A protein surface that mixes charged side chains with exposed nonpolar ones poses an awkward chemical problem. A binder has to cover the greasy parts, yet every polar group it buries gives up water and needs a new partner. Our surface belonged to an adenylate cyclase from Actinoplanes, possibly a single domain of it, and our binder was a nanobody.

The target sequence: MQRIEVTEDGFTLTVVEEARYSVFGNEVYPRRTSVTEQPWDDIYRIRLTKVDWWPEEPPRICLEVDLTYGEYFEVTEDAEGFGEAVAEICRQVGVPVPDWTAVPDGGLEIL

The starting nanobody: DVQLQASGGGSVQAGGSLRLSCVASQNISSFRLIGWYRQVPGSQRERVALILGGRINYAGSVEGRFTISRDNAKNSIYLQMNNLKPEDSAVYYCRAEEKSGYWGQGTQVTVSS

Structure prediction before any mutation:
């Protein structure tokens, strides 16, 4: 599970590994939380993209964030805080929030 | 409050150049975002060129043709626009943001074919 938060300093990506339980309901592995921070200085480009997983399901929207070192990360729309993060990115970049249903196949550039 | 005054717009033929200037009423050297946006009547405002978190970002449609720069001693932001095309015609706005965002009043750029 992912959570994304956007602040004045940049992006905070939280990955939560849920606790795992035995067949008897006892906790085998605890919930673990990993936090990655990406300052605006490291961000080269931000786009909304579509991922078409199955023909019978609607495409999923992803936030693609390219970093200056050639790295990138993607956050799917099912991440916690996705909608709020997209809105905050658009506010900080100074552009209107796009219509998610109108995202083209080549993606929609935010930054 | 910060006041921004944009200037340097005008009419030019396709292939021409213009340089936009934006003067701030106070020091903006530490501001998180400074940059240029444009708007065609009836359309939403779009990003053109930003300095955000110390990094320069251009819209794909202007990359290679436009150059953003700043002169912190003069509290000024510039946009050098080369190889102008009719689709670049718009009102251009400068913006500076620390906690709040401040907008200039805009300067018209008209590019004729």
């Amino acid at each position: 599970m992912q959570r994304i938060e956007v602040t004045e300093d940049g992006f905070t990506l939280t990955v939560v590994e849920e606790a795992r339980y035995s067949v008897f309901g006892n906790e085998v592995y605890p919930r673990r939380t990993s936090v990655t921070e990406q300052p605006w200085d490291d961000i080269y480009r931000i786009r909304l993209t579509k991922v078409d997983w199955w023909p019978e399901e609607p495409p999923r929207i992803c936030l693609e964030v390219d970093l200056t070192y050639g790295e990138y990360f993607e956050v799917t729309e099912d991440a916690e805080g996705f909608g709020e993060a997209v809105a905050e990115i658009c506010r900080q970049v100074g552009v209107p929030v796009p219509d998610w249903t109108a995202v083209p196949d080549g993606g929609l550039e935010i930054l | 409050d910060v006041q921004l005054q944009a200037s340097g717009g005008g009419s030019v033929q396709a292939g021409g150049s213009l340089r936009l200037s934006c003067v701030a009423s106070q020091n903006i050297s530490s501001f998180r975002l400074i940059g240029w946006y444009r708007q065609v009547p009836g359309s939403q405002r779009e990003r053109v060129a930003l300095i955000l978190g110390g990094r320069i970002n251009y819209a794909g449609s202007v990359e290679g043709r436009f150059t953003i720069s700043r002169d912190n001693a003069k509290n000024s932001i510039y946009l050098q626009m080369n190889n102008l095309k009719p689709e670049d015609s718009a009102v251009y706005y400068c913006r500076a943001e620390e906690k709040s965002g401040y907008w200039g009043q805009g300067t018209q750029v008209t590019v004729s074919s």

All the structures and binding effects here were computed, and none was measured at the bench. A script chose the substitutions, and each mutant was built on and compared with the best design so far, which we call the reference. Residues are numbered sequentially along each chain, not by an antibody scheme.

## Mutant 1: R32H, L52I, K99M

The short version for R32H, L52I and K99M together: likely worse binding. They trimmed positive charge from CDR1 and CDR3 and moved a side-chain branch in CDR2. Neither the starting design nor this mutant settled into a reliable pose, so we had no contacts to explain the loss.

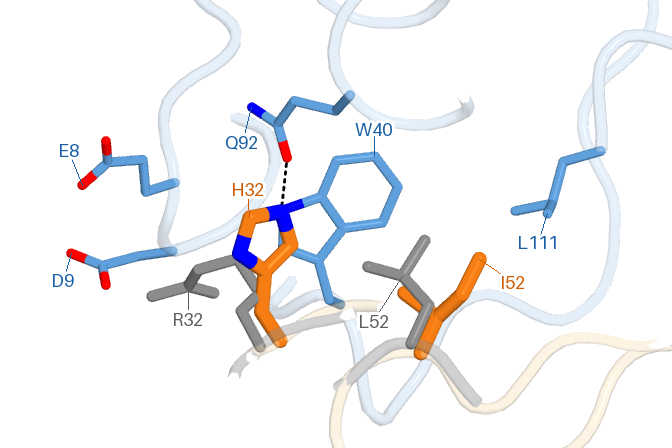
L52I and R32H near target Glu8, Trp40, Gln92 and Leu111, with old side chains in gray, new ones in orange and target residues in blue. Each close-up shows one of several predicted models, with close polar atoms joined by dashes; the discussion ignores those that don't recur across predictions.

## Mutant 2: L33V

Versus the reference, the L33V mutant was probably the weaker binder. Valine kept this CDR1 position nonpolar but shortened its reach. With both poses uncertain, we could not say whether that was the cause.

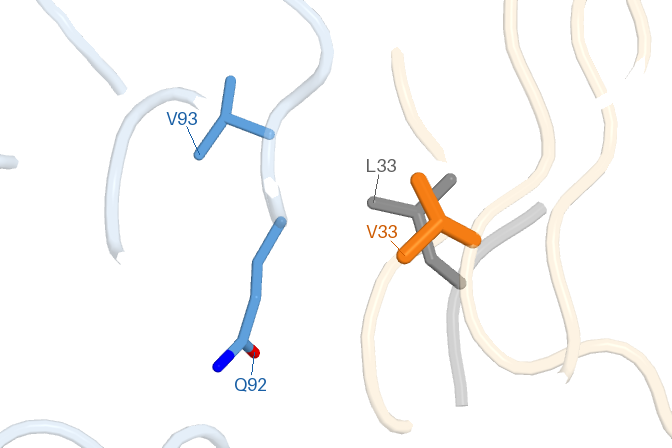
L33V beside target Gln92 and Val93.

## Mutant 3: G101D

With G101D, predicted affinity came out higher than the reference's. The model now gave a definite pose, although the new aspartate in CDR3 made no lasting contact with the target. Replacing a flexible glycine may have steadied the loop, but the contacts themselves offered no explanation. This mutant became the reference.

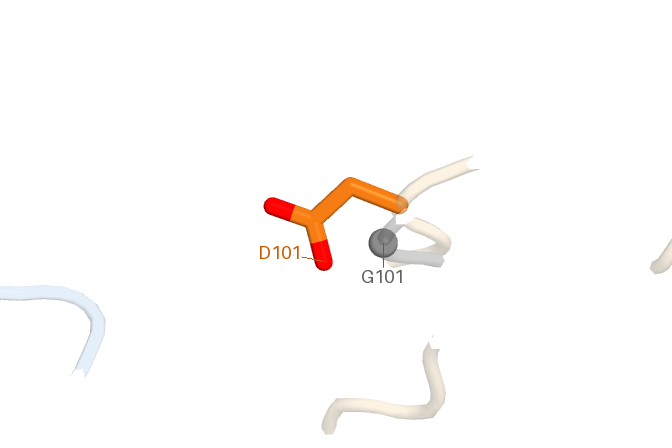
G101D, with no target residue close enough to be drawn.

## Mutant 4: R95W

R95W on the binder sent predicted binding far below the reference. In CDR3, Arg95 had hydrogen-bonded to the backbone of target Arg91, Gln92 and Val93, despite the nearby positive charge of Arg91. Those residues end a helix, where exposed carbonyls welcome a cationic donor. Tryptophan presumably could not serve them, and the pose became uncertain.

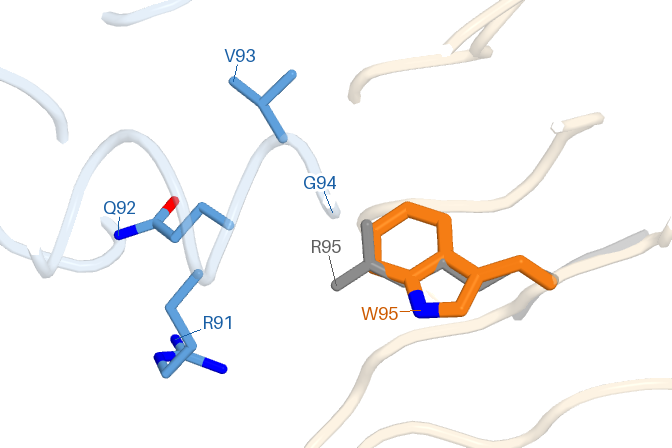
R95W laid onto the earlier design's pose, near target Arg91, Gln92, Val93 and Gly94.

## Mutant 5: L52F

Carrying L52F alone, the binder was expected to underperform the reference. Leu52 in CDR2 had rested against target Trp40. An aromatic ring is a reasonable neighbor for tryptophan, but this mutant had no dependable pose. Perhaps the ring did not fit the surroundings it had in this design.

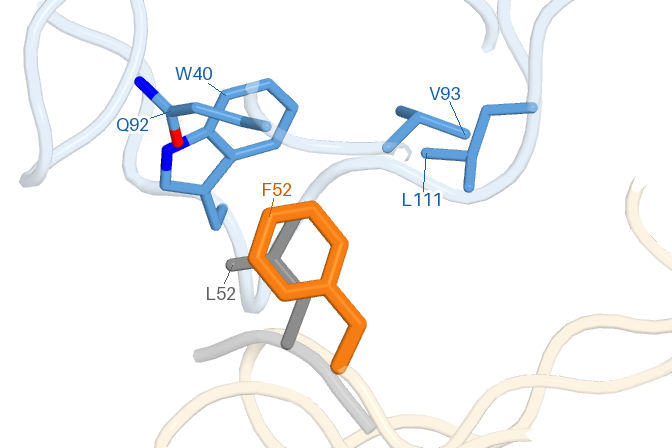
L52F near target Trp40, Gln92, Val93 and Leu111.

## Mutant 6: E97D

The verdict on E97D: likely worse binding. Glu97 in CDR3 had formed a salt bridge with target Arg91. Aspartate kept the charge but was one methylene shorter, and the binder no longer docked convincingly. That suggested reach mattered here.

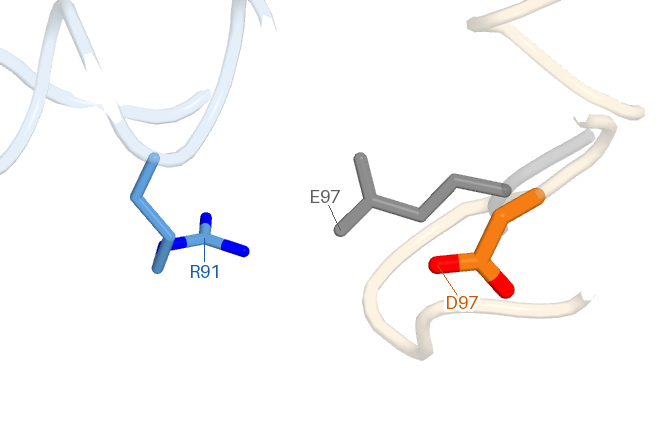
E97D beside target Arg91.

## Mutant 7: L33F, G53R, R55K

Against the reference, the mutant with L33F, G53R and R55K was probably a far weaker binder. The binder's Leu33 had leaned on target Gln92, its Gly53 had grazed target Trp40 and Asp41, and its Arg55 had lain against that same aspartate. No clear pose remained. Added bulk at 33 or 53 may have crowded the interface, but we could not separate the three changes.

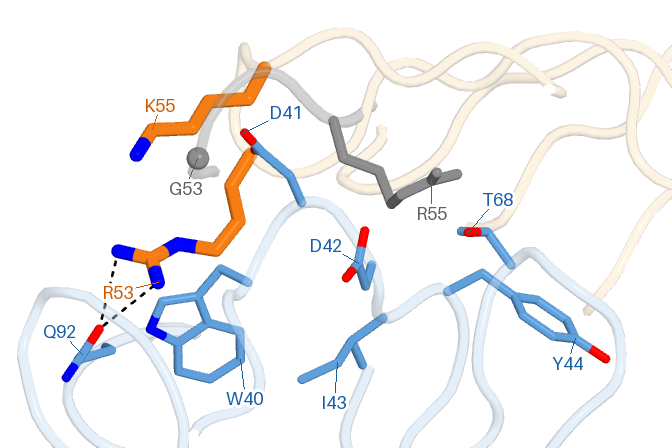
R55K and G53R near target Trp40, Asp41, Ile43 and Thr68.

## Mutant 8: N57L

The N57L mutant's computed affinity was far lower than the reference's. Asn57 in CDR2 had packed against target Leu111, so a leucine might have seemed a natural partner. Yet the model could no longer place the binder reliably. The old contact did not explain this, though the amide may have helped shape its own loop.

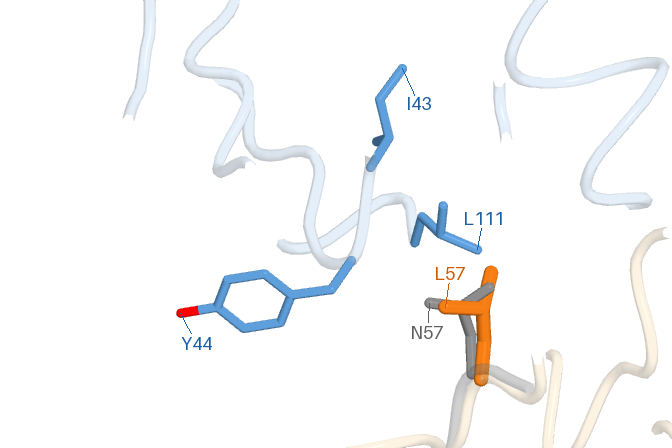
N57L laid onto the earlier design's pose, near target Ile43, Tyr44 and Leu111.

## Mutant 9: R32L

With R32L on the binder, modelled binding was sharply down. Arg32 in CDR1 had lain against target Glu8 and hydrogen-bonded to target Gln92, while tolerating the like charge of target Arg91. Leucine removed that possible repulsion, but also the hydrogen bond, and the pose was lost. This spot apparently favored a long polar donor.

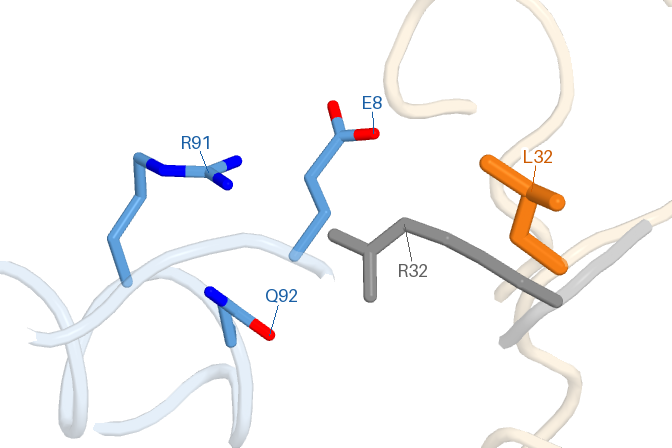
R32L laid onto the earlier design's pose, near target Glu8, Arg91 and Gln92.

## Mutant 10: G53R, E97S, D101G

As long as it carried G53R, E97S and D101G, the binder was predicted to fall far short of the reference. The set put a long cation beside target Trp40 and Asp41, removed the acid that had paired with target Arg91, and undid our earlier gain at binder position 101. Any of these could have contributed, and no firm pose survived.

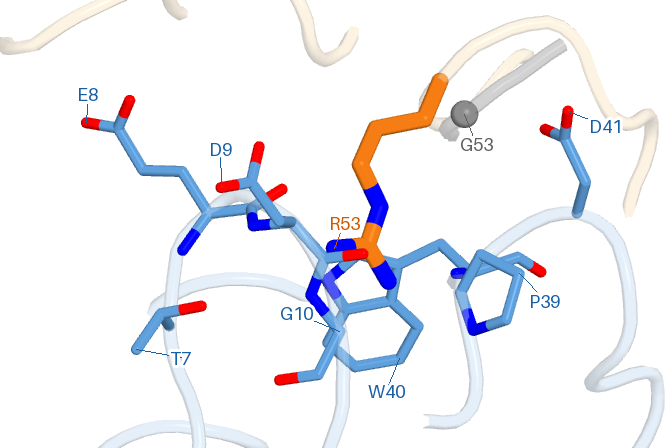
G53R laid onto the earlier design's pose, near target Glu8, Pro39, Trp40 and Asp41.

## Mutant 11: L52S, R55K, N57W

In brief, L52S, R55K and N57W meant likely much worse binding. These CDR2 positions had touched target Trp40, Asp41 and Leu111, respectively. Serine offered less nonpolar surface, lysine fewer hydrogen-bonding options and tryptophan much more bulk. With the pose unresolved, none could be singled out.

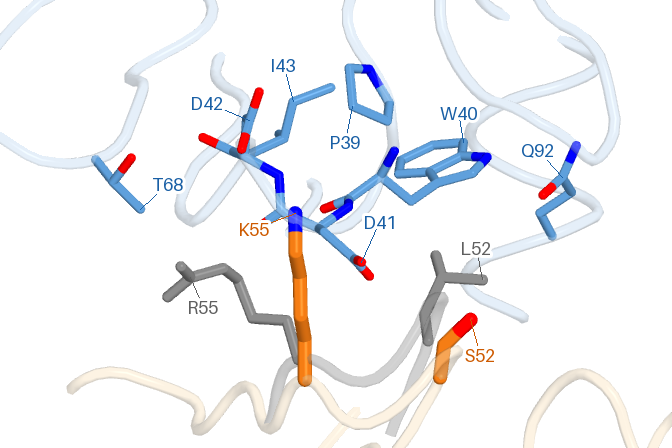
R55K and L52S laid onto the earlier design's pose, near target Trp40, Asp41 and Thr68.

## Mutant 12: L52F, G53R, G54D

Next to the reference, the mutant with L52F, G53R and G54D probably bound far more weakly. The binder's Leu52 had met target Trp40, while its two glycines had only brushed the Trp40 and Asp41 patch. The enlarged loop found no settled placement. Arg53 had now appeared in three heavy losses, though always in company.

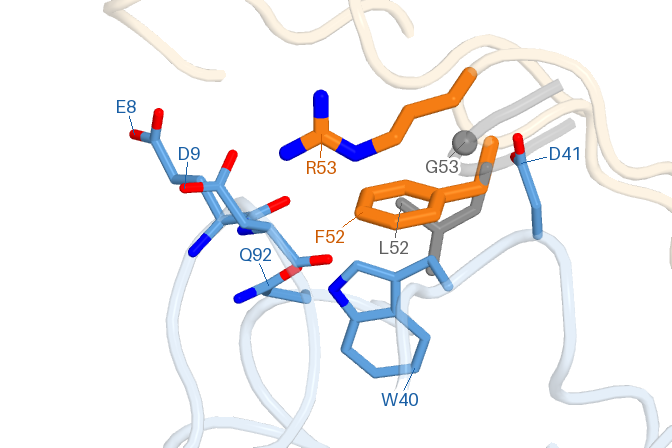
G53R and L52F laid onto the earlier design's pose, near target Glu8, Trp40, Asp41 and Gln92.

## Mutant 13: E97Y

The E97Y mutant's modelled affinity was far higher than the reference's. The binder gave up its salt bridge to target Arg91, but Tyr97 hydrogen-bonded to both Arg91 and Glu8 of the target and packed against Glu8 and Gln92. A phenol can both donate and accept, which plausibly suited a spot between opposite charges.

The neighbors adjusted too. Binder Arg32 turned its packing with target Glu8 into a salt bridge, reached target Trp40 and escaped the charge of target Arg91. Binder Leu33 shifted from target Gln92 to Val93. We carried this mutant forward as the reference.

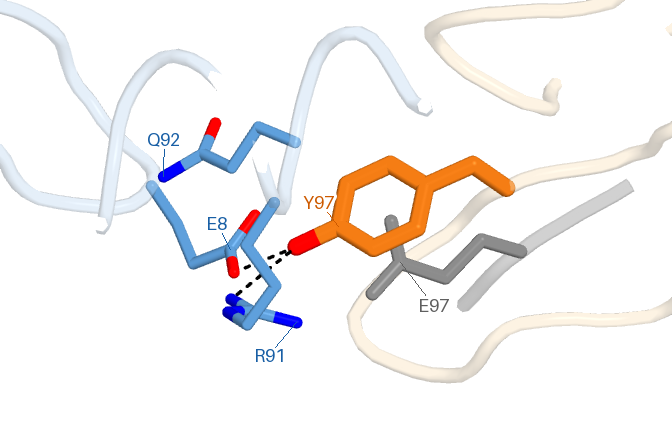
E97Y among target Glu8, Arg91 and Gln92.

## Mutant 14: I34V

I34V on the binder left predicted binding about level with the reference. Neither isoleucine nor valine at this CDR1 position held a contact with the target, so losing a methyl group apparently mattered little. We kept Ile34.

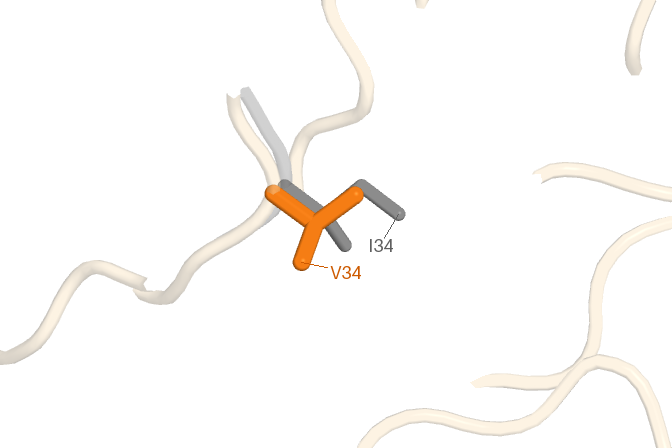
I34V, with no target residue near enough to be drawn.

## Mutant 15: L52F, G53Y, G54D

With L52F, G53Y and G54D included, the binder was expected to outbind the reference. In the reference's pose, binder Leu52 had only skimmed target Leu111, and the glycines had held no lasting contact. Now Phe52 packed against target Trp40 and Leu111, and Tyr53 against target Trp40 and Asp41. Binder Asp54 sat near Asp41, an unfavorable pairing, but binder Arg55 gained a salt bridge to that target acid. Meanwhile binder Arg32 lost target Trp40, and framework Arg47 lost target Leu111.

Broader aromatic coverage may have outweighed those costs, though no single substitution could take the credit. L52F had hurt on its own, and this set differed from mutant 12 both at position 53 and in its Tyr97 background, so context evidently mattered. All three went into the new reference.

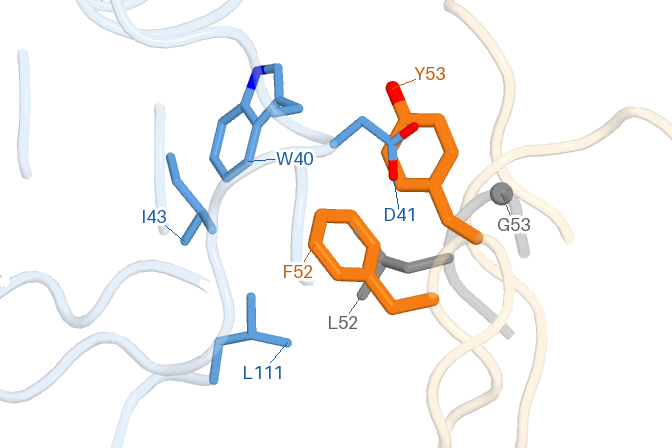
L52F and G53Y near target Trp40, Asp41, Ile43 and Leu111.

## Mutant 16: I28V, Y53R, Y97L

The short version for I28V, Y53R and Y97L: likely much worse binding. Binder Ile28 in CDR1 had no steady target partner, but Tyr53 had covered target Trp40 and Asp41, and Tyr97 had linked target Glu8 and Arg91 while resting on Gln92. Losing both phenols was the plausible reason the pose dissolved, though their shares were unknown.

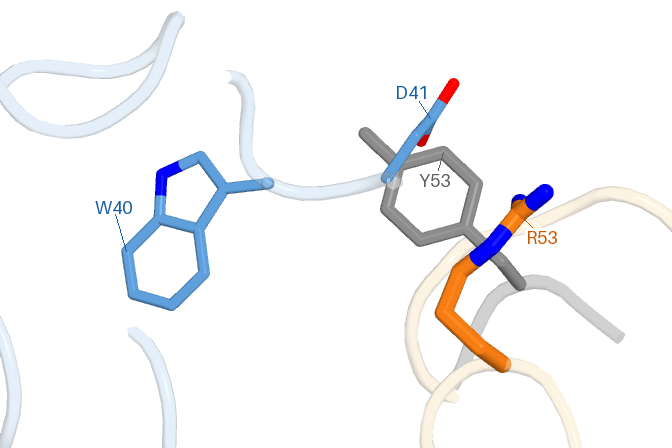
Y53R beside target Trp40 and Asp41.

## Mutant 17: Y97R

Versus the reference, the Y97R mutant was probably much the weaker binder. Arg97 kept the packing against target Gln92 and formed a salt bridge with target Glu8, but replaced a hydrogen bond to target Arg91 with a like-charge encounter. Binder Arg32 also lost its hydrogen bond to target Gln92, and binder Arg95 its contact with target Gly94. One new salt bridge apparently could not pay for all that.

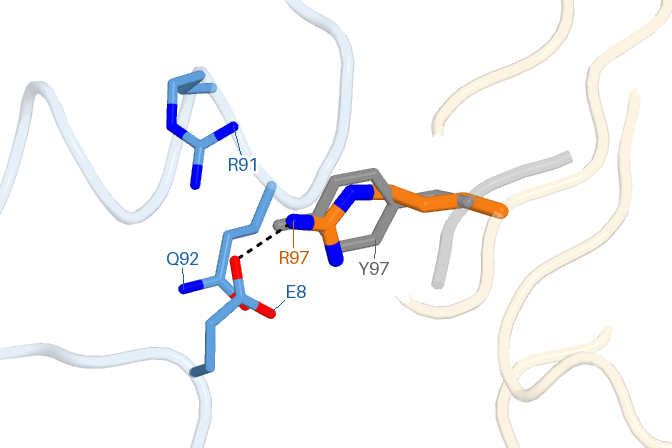
Y97R among target Glu8, Arg91 and Gln92.

## What this target wanted

The best design was mutant 15, carrying L52F, G53Y, G54D, E97Y and G101D. It was predicted to bind far better than the start, with a well-defined interface.

Its sequence: DVQLQASGGGSVQAGGSLRLSCVASQNISSFRLIGWYRQVPGSQRERVALIFYDRINYAGSVEGRFTISRDNAKNSIYLQMNNLKPEDSAVYYCRAYEKSDYWGQGTQVTVSS

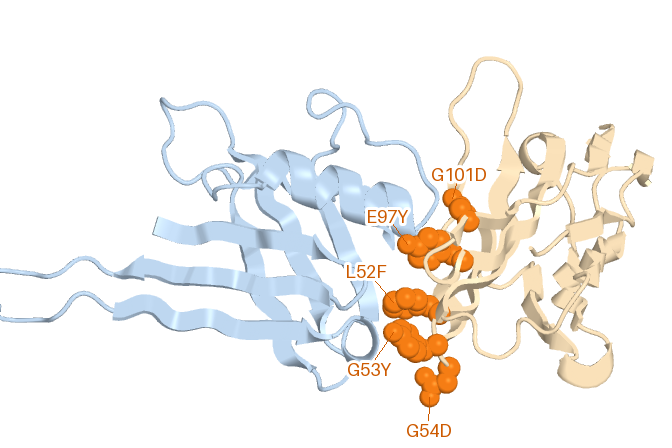
The whole final complex, with the target in pale blue, the binder in pale orange and side chains that differ from the start as orange spheres.

Around the target's helix end, the predictions favored Arg95 on the binder, donating to the backbone of target residues 91 to 93, and Arg32, engaging target Glu8 and Gln92. At binder position 97 they favored tyrosine, long and neutral, over either charge. Binder Leu33 and framework Tyr37 covered target Val93. Framework Gln44, Arg45 and Arg47, never varied, met target Pro96, Gly94 and Glu109, respectively.

In CDR2, the predictions favored aromatic residues at 52 and 53 over target Trp40, as part of a set with Asp54. Binder Arg55 paired with target Asp41, and binder Asn57 lay against target Leu111. Aspartate at binder position 101 was favored without any steady contact.

The predictions argued against nonpolar replacements for the binder's Arg32, Asn57 and Arg95, against valine at 33, and against aspartate or arginine at 97. Arginine at 53 appeared only in losing combinations. Overall, they favored hydrogen-bond donors at the helix end, a neutral partner between the opposite charges, and aromatic cover for the target's tryptophan.